Researcher: The surface this antibody Fv covers combines a helix, several strands and the C-terminal tail of a DUF5615 family PIN-like protein from Rhodothermales.

Target: MRLLVDQNVPRAVVTALREDGHDVTWAQTSHPGDPDDVLLEAAQTDDRVVITFDTDFGTLAFEEGHPASSGIILFRLTLTSPSRVAEIVRDALRSRDDWEGQFSVVDDHQIRMRPLPGT

Starting design: VH: QVQLQQSGPGLVKPSQTLSLTCGISGDSVSSTSVAWNWLRQSPSRGLEWLGRTQYKYGWQNDYAVSMKSRITINPDTSRNQFSLQLNSVTPEDTAVYYCARARPYPGYGGFYAFDVWGRGTLVTVSS VL: QSVLTQPPSASGTPGQRVTISCSGSSSDTVFEGFNWYQQVPGKPPKLLIYYNDQRASGVSDRFSGSKSGTSASLAISGLQSEDEADYYCEAGEVLNFVEVFGGGTKLTVL

Backbone model:
Amino acid sequence: MRLLVDQNVPRAVVTALREDGHDVTWAQTSHPGDPDDVLLEAAQTDDRVVITFDTDFGTLAFEEGHPASSGIILFRLTLTSPSRVAEIVRDALRSRDDWEGQFSVVDDHQIRMRPLPGT
Amino acid sequence: QVQLQQSGPGLVKPSQTLSLTCGISGDSVSSTSVAWNWLRQSPSRGLEWLGRTQYKYGWQNDYAVSMKSRITINPDTSRNQFSLQLNSVTPEDTAVYYCARARPYPGYGGFYAFDVWGRGTLVTVSS
Amino acid sequence: QSVLTQPPSASGTPGQRVTISCSGSSSDTVFEGFNWYQQVPGKPPKLLIYYNDQRASGVSDRFSGSKSGTSASLAISGLQSEDEADYYCEAGEVLNFVEVFGGGTKLTVL
């Protein structure tokens, strides 16, 4: 998949996703210090699904009307190690392929999806 | 045109399970573009959303936070219907129960509204 | 979980304009667009407005909706006796995948 990974996501996640053959842009290296609305715009321009821990992307898409049809995946995980987070993110992306156009919330137990505005 | 037909008992004893069924005509319970919901209404609590079932990449169920421990909603594709089971009922569960379809409107794919409603079923929880 | 607050009652005379408010509770909440329903006694709710300001099919242009932040408003112009009903606002909580209804507003046409 083509992905934009938010800056506060651990390097272990980025490494694991690249090992699985995903095309990953990491905001920590490509967009240092950029706010979430700039990241969302960059992801939209490059047809990349956003991977984040930050609920603000939901606000941008649903309340503030920012284009987000590329997709957003929000991980809401119980506190755990970076390597365990990488395993969870890797496994989620392997389990299904319908992430584009969806606002997805992945927690420790389930994946829930809702269509993004404009989809 | 889509219509929803509700059925189930109108009287349930405390501690038992409330069980209702909603039949669908003019649409499919497995349609990937809609969600199938249960709601209820009482004078003390007003209109409350209870939960839904939706077919996407498999069945996705979402439940009101206050109901998660007691509620189950099940689709039945062979009969084109969906059911509500609410366990361990008390008199506070006395209400008119509705089933409803939620769908996005054209151009508003992320926003759902309840556009088709059943007639309602009064369920009284009393000994 | 979020709360949508409506005034419990509203009133107007025929021909006037009435507005019913719907206020969200918290800045931590991400709501989908707001919907409005009319309920005549003895009947199920009927969709009036979806996605803040869009009228459902067959709904009079006397009904209009608007949104500002986490608050929504339903306006009824040219008030008529058949507008006497209960009105509910509703929105989805995006992060929790739940739906929230306001407490309802009883509109009386004097």

Modeller: Every structure and binding outcome here is computed, not measured. Numbering is sequential along each chain; binder residues carry VH or VL, and unprefixed residues are the target's.

Researcher: What does VL F97→W do in CDR-L3?

Modeller: Predicted binding is about unchanged, so the start remains the incumbent. Phenylalanine lies against V105, R112, M113 and R114. The larger tryptophan keeps only the two arginines, and its bulk brings no apparent advantage.

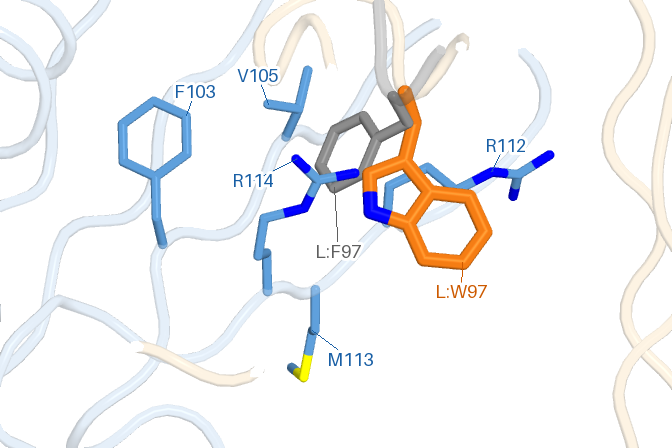
VL F97→W near V105 and R112 to R114, with the old side chain gray, the new one orange and target residues blue. Only one of the repeated predictions is pictured each time, with dashes for its possible hydrogen bonds; a bond that most other predictions lack is treated as absent in the text.

Researcher: And VH K56→R in CDR-H2?

Modeller: Predicted affinity holds level, and lysine stays. Its hydrogen bond to Q102 disappears, and arginine sits near the similarly positive R96, yet neither change seems to matter much.

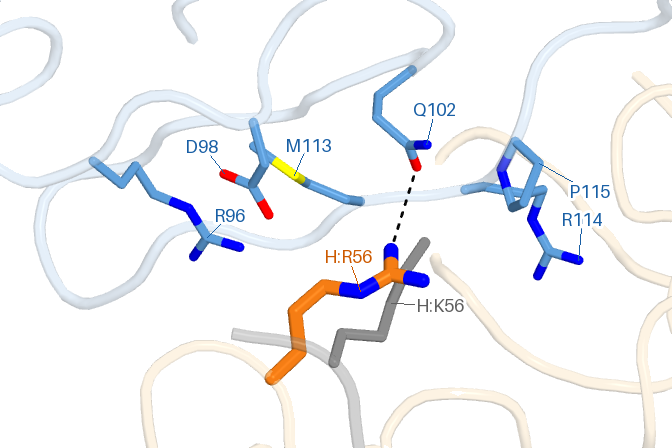
VH K56→R with target R96, D98 and Q102.

Researcher: What about VH G109→Y / VL E93→D / VL V94→I, in the two CDR3 loops?

Modeller: A large predicted loss, so the incumbent stands. Originally VL V94 rests on F62 and F103, while the other two only graze the target. The variant has no reliably modelled placement, leaving the cause unresolved.

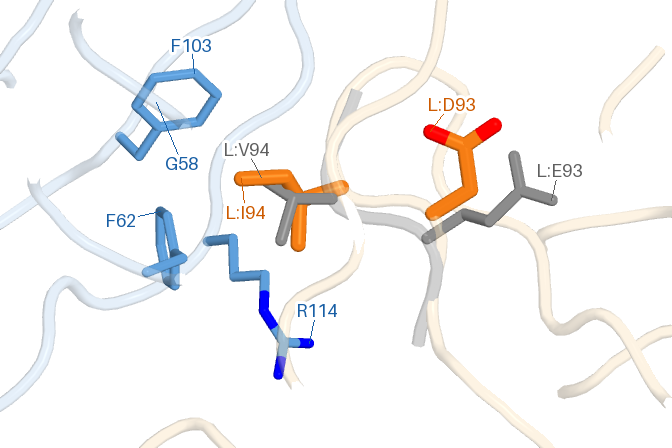
VL V94→I / VL E93→D with target F62, F103 and R114.

Researcher: How does VL F31→R / VL L95→F fare?

Modeller: It is predicted to bind worse and is dropped. The binder sits differently. In CDR-L1, VL 31 trades a backbone hydrogen bond to E63 for a faint touch on R112. In CDR-L3, VL 95 leaves T55, keeps F103 and reaches V105 and R112 to R114. A residue touching more of the target need not make a better interface.

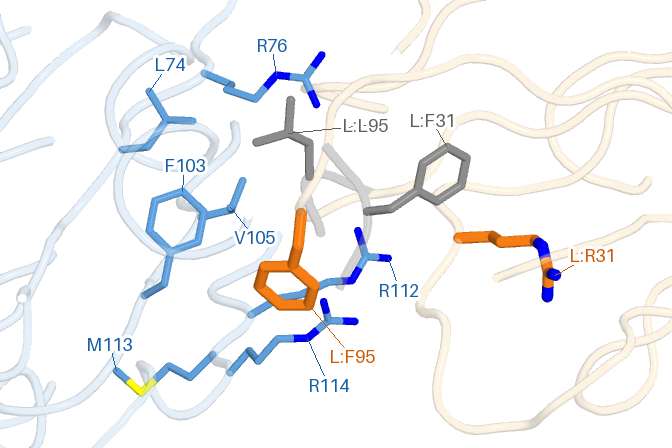
VL L95→F / VL F31→R with target F103, V105 and R112 to R114.

Researcher: What happens with VL V30→I in CDR-L1?

Modeller: Predicted affinity increases, making this the incumbent. Isoleucine keeps valine's contacts with T59 and E63 and adds G58 and F62. Its extra carbon probably fits the helix more snugly, although VH K56 loses its hydrogen bond to Q102.

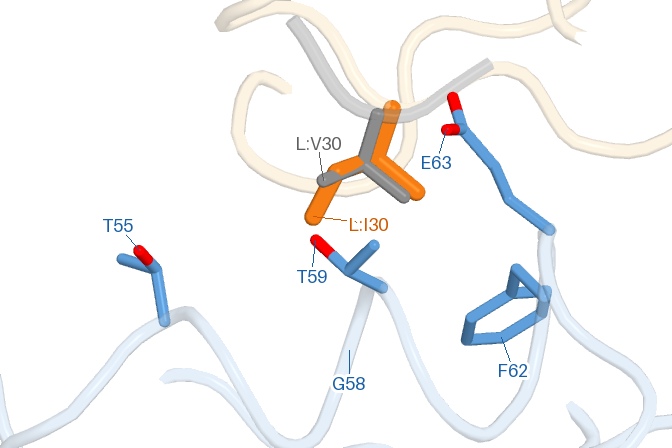
VL V30→I with target G58, T59, F62 and E63.

Researcher: On that background, VL F97→M?

Modeller: No appreciable change is predicted, and phenylalanine stays. Methionine covers the same strand residues plus F103, suggesting that a flexible hydrophobic chain can stand in for the ring.

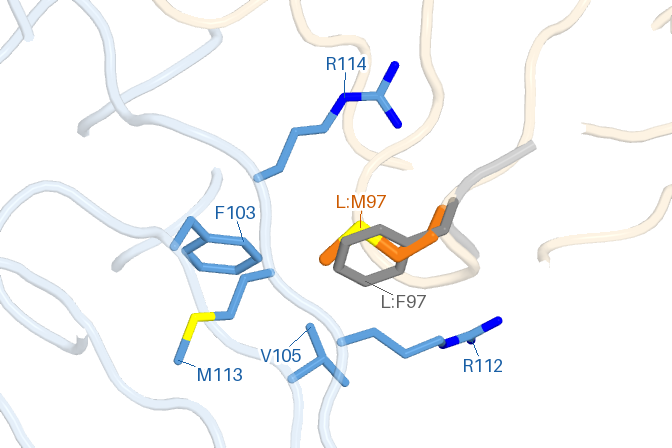
VL F97→M with target F103, V105 and R112 to R114.

Researcher: And VH Y57→G / VL I30→F / VL N96→Y?

Modeller: That is expected to hurt greatly and is discarded. In the incumbent, VH Y57 of CDR-H2 meets R96 and D98 and hydrogen-bonds to D97, VL I30 lies on the helix, and VL N96 of CDR-L3 has a backbone hydrogen bond to R112. No trustworthy arrangement emerges for the variant, so no single substitution can be blamed.

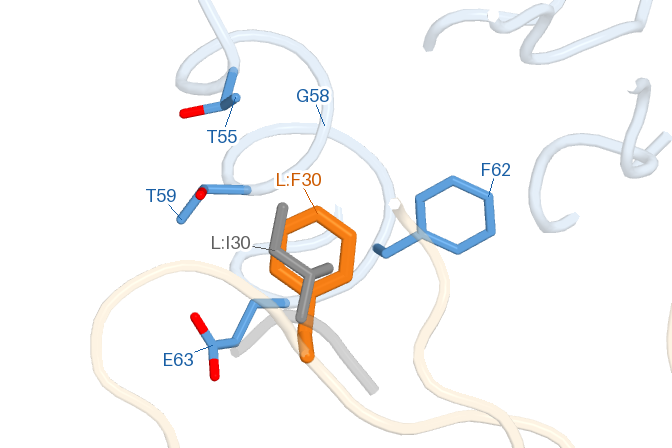
VL I30→F with target G58, T59, F62 and E63.

Researcher: What about VH Y108→K / VL F31→I?

Modeller: A predicted gain, and both carry forward. In CDR-H3, tyrosine skims G118 whereas lysine has no lasting contact; VL 31 only brushes the helix before and after. Elsewhere, VH F111 settles against F62 and R114, and VL E32 loses its salt bridge to R114. The benefit may be indirect, and neither substitution is isolated.

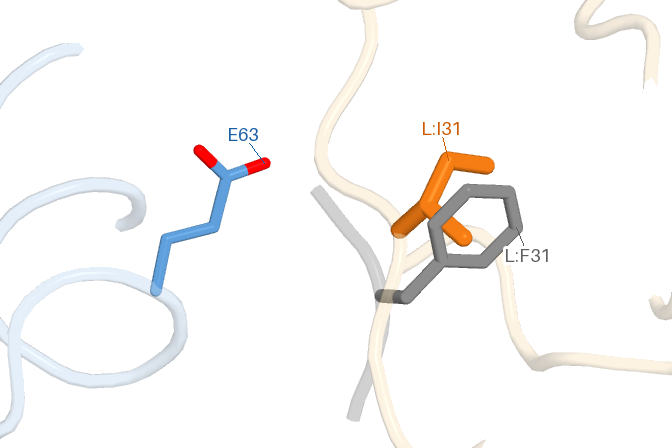
VL F31→I with target E63.

Researcher: How about VH Y57→K / VL I30→R / VL F97→Y?

Modeller: Predicted affinity decreases sharply, and the incumbent stays. The original residues touch D98, the helix and the strands, respectively. Arginine may suit the helix poorly, but without a dependable structure for the variant that is a guess.

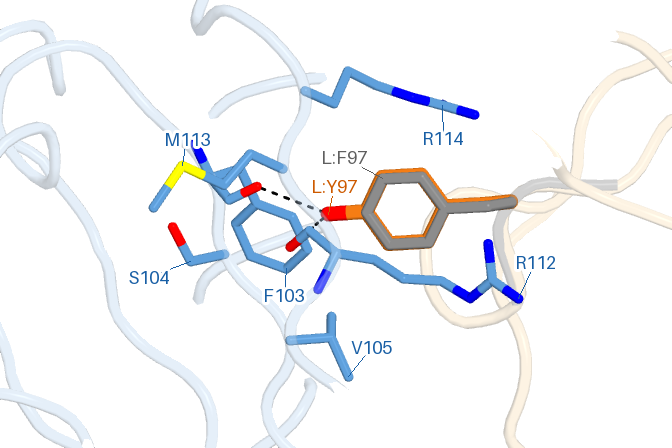
VL F97→Y with target V105 and R112 to R114.

Researcher: What does VL V94→G do alone?

Modeller: It is predicted to bind far worse, so valine is retained. Valine nestles against F62 and F103; glycine, lacking a side chain, scarcely reaches F103. VH F111 also loses its contacts, and the returning salt bridge from VL E32 to R114 does not compensate. These two target rings appear to need a nonpolar partner.

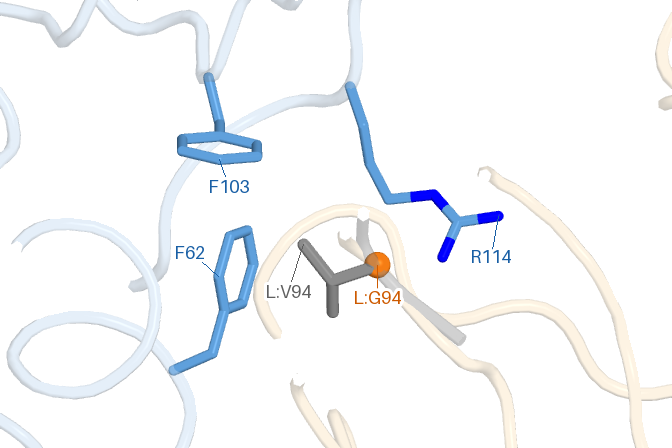
VL V94→G with target F62, F103 and R114.

Researcher: And VH G109→N / VH G110→S / VH F111→Q in CDR-H3?

Modeller: This is predicted to diminish binding and is set aside. Both glycines lightly touch the tail. Asparagine remains marginal and serine gains packing against L116 and P117, but glutamine gives up phenylalanine's contacts with F62 and R114. Losing the ring or the glycines' flexibility could outweigh the new contacts.

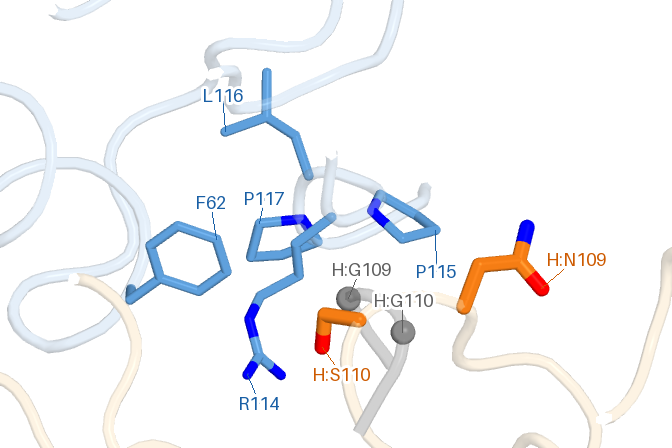
VH G110→S / VH G109→N with target P115, L116 and P117.

Researcher: What comes of VL I31→Q / VL V94→L / VL F97→W?

Modeller: A large predicted loss, leaving the incumbent in place. Glutamine turns a glancing contact with E63 into packing and a backbone hydrogen bond, leucine adds R114 to F62 and F103, and tryptophan loses M113. VH gains hydrogen bonds but loses packing from VH Y57 and VH F111. The bulkier CDR-L3 might displace its neighbours, though these mixed changes do not explain so large a drop.

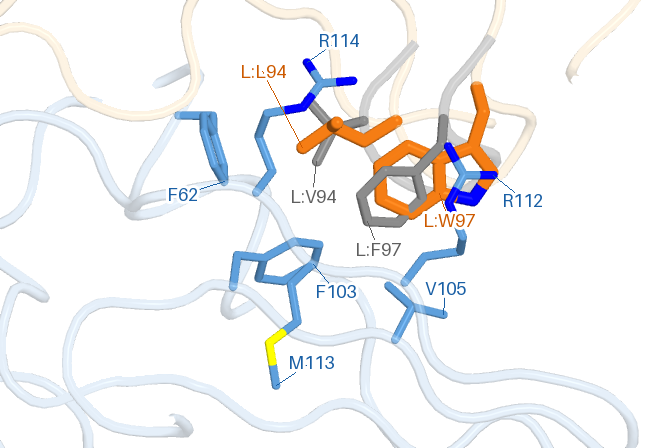
VL F97→W / VL V94→L with target F62, F103, V105 and R114.

Researcher: And VH A113→Y / VL E32→V / VL N96→D?

Modeller: Together they are predicted to boost binding and become the incumbent. VL D96 keeps the backbone hydrogen bond to R112 and adds a salt bridge to R76, which neutral asparagine cannot form. In CDR-L1, VL V32 presses on F62, which glutamate only brushed. VH 113 in CDR-H3 has no persistent contact either way. Elsewhere, VH G109 gains a backbone hydrogen bond to R114, VH R52 no longer sits near that like charge, and VH F111 loses its packing. Charge pairing and nonpolar contact plausibly contribute, but their shares are unknown.

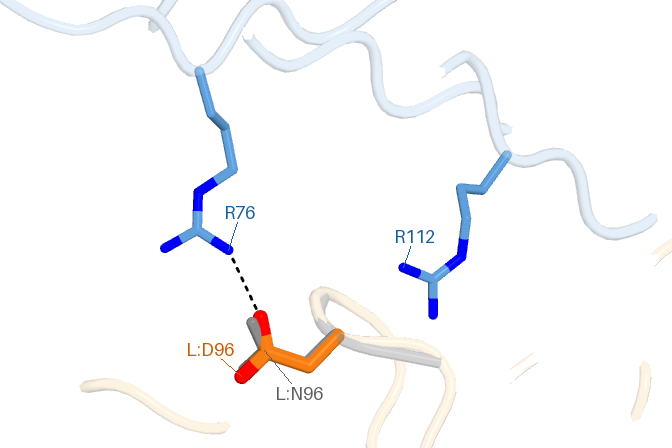
VL N96→D with target R76 and R112.

Researcher: What about VH G109→E / VL F97→K?

Modeller: The pair is predicted to bind much worse and is not kept. No credible complex emerges. Lysine would replace a hydrophobic contact with positive charge beside R112 and R114, while glutamate might disturb the glycine's backbone hydrogen bond to R114. Either could be responsible.

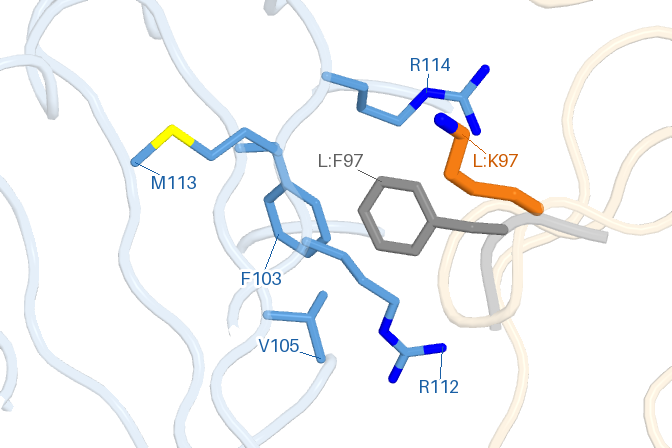
VL F97→K with target V105 and R112 to R114.

Researcher: How does VH Y55→R in CDR-H2 fare?

Modeller: It is expected to help and is adopted. Neither side chain steadily touches the target, but nearby VH Y57 now hydrogen-bonds to Q102 and lies against Q102 and M113, while VL I31 loses a backbone hydrogen bond to E63. The substitution may work by repositioning its loop.

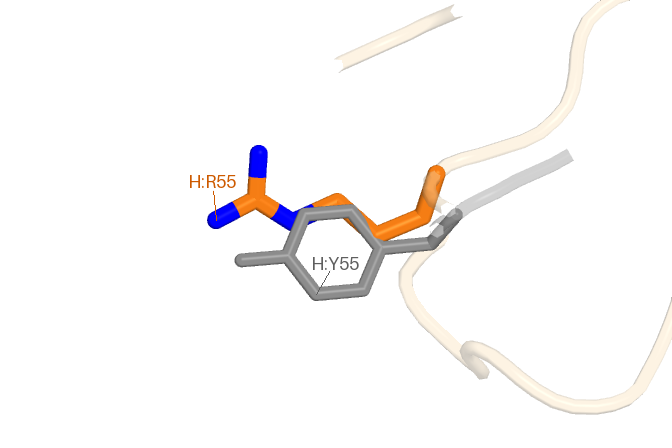
VH Y55→R, with no target residue close enough to be drawn.

Researcher: Which design is best overall?

Modeller: That incumbent, carrying VH Y55→R / VH Y108→K / VH A113→Y and VL V30→I / VL F31→I / VL E32→V / VL N96→D. It is predicted to bind far better than the start, with a confidently modelled interface.

Final design: VH: QVQLQQSGPGLVKPSQTLSLTCGISGDSVSSTSVAWNWLRQSPSRGLEWLGRTQRKYGWQNDYAVSMKSRITINPDTSRNQFSLQLNSVTPEDTAVYYCARARPYPGKGGFYYFDVWGRGTLVTVSS VL: QSVLTQPPSASGTPGQRVTISCSGSSSDTIIVGFNWYQQVPGKPPKLLIYYNDQRASGVSDRFSGSKSGTSASLAISGLQSEDEADYYCEAGEVLDFVEVFGGGTKLTVL

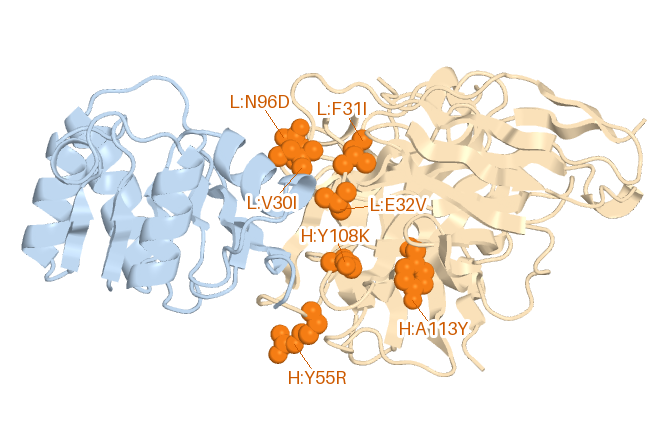
The whole final complex, with the target pale blue, the binder pale orange and side chains differing from the start as orange spheres.

Researcher: So what does this target want from a binder?

Modeller: The predictions favor aliphatic side chains over the helix and F103: isoleucine at VL 30, valine at VL 32 and VL 94, and leucine at VL 95. Single substitutions support only VL 30 and VL 94 among these. Across the strands, VL 97 suits a sizeable hydrophobic residue, with phenylalanine, methionine and tryptophan about equal.

Around that core, the favored design pairs acids with target arginines, VL D96 with R76 and framework VH D62 with R112. VH Y57 meets Q102, and VH G109 and VH G110 make backbone hydrogen bonds to R114.

The predictions argue most clearly against removing the VL 94 side chain. More tentatively, since these changes come only in combinations, they disfavor enlarging VL 94, placing positive charge at VL 30 or VL 97, and replacing VH Y57 or those CDR-H3 glycines.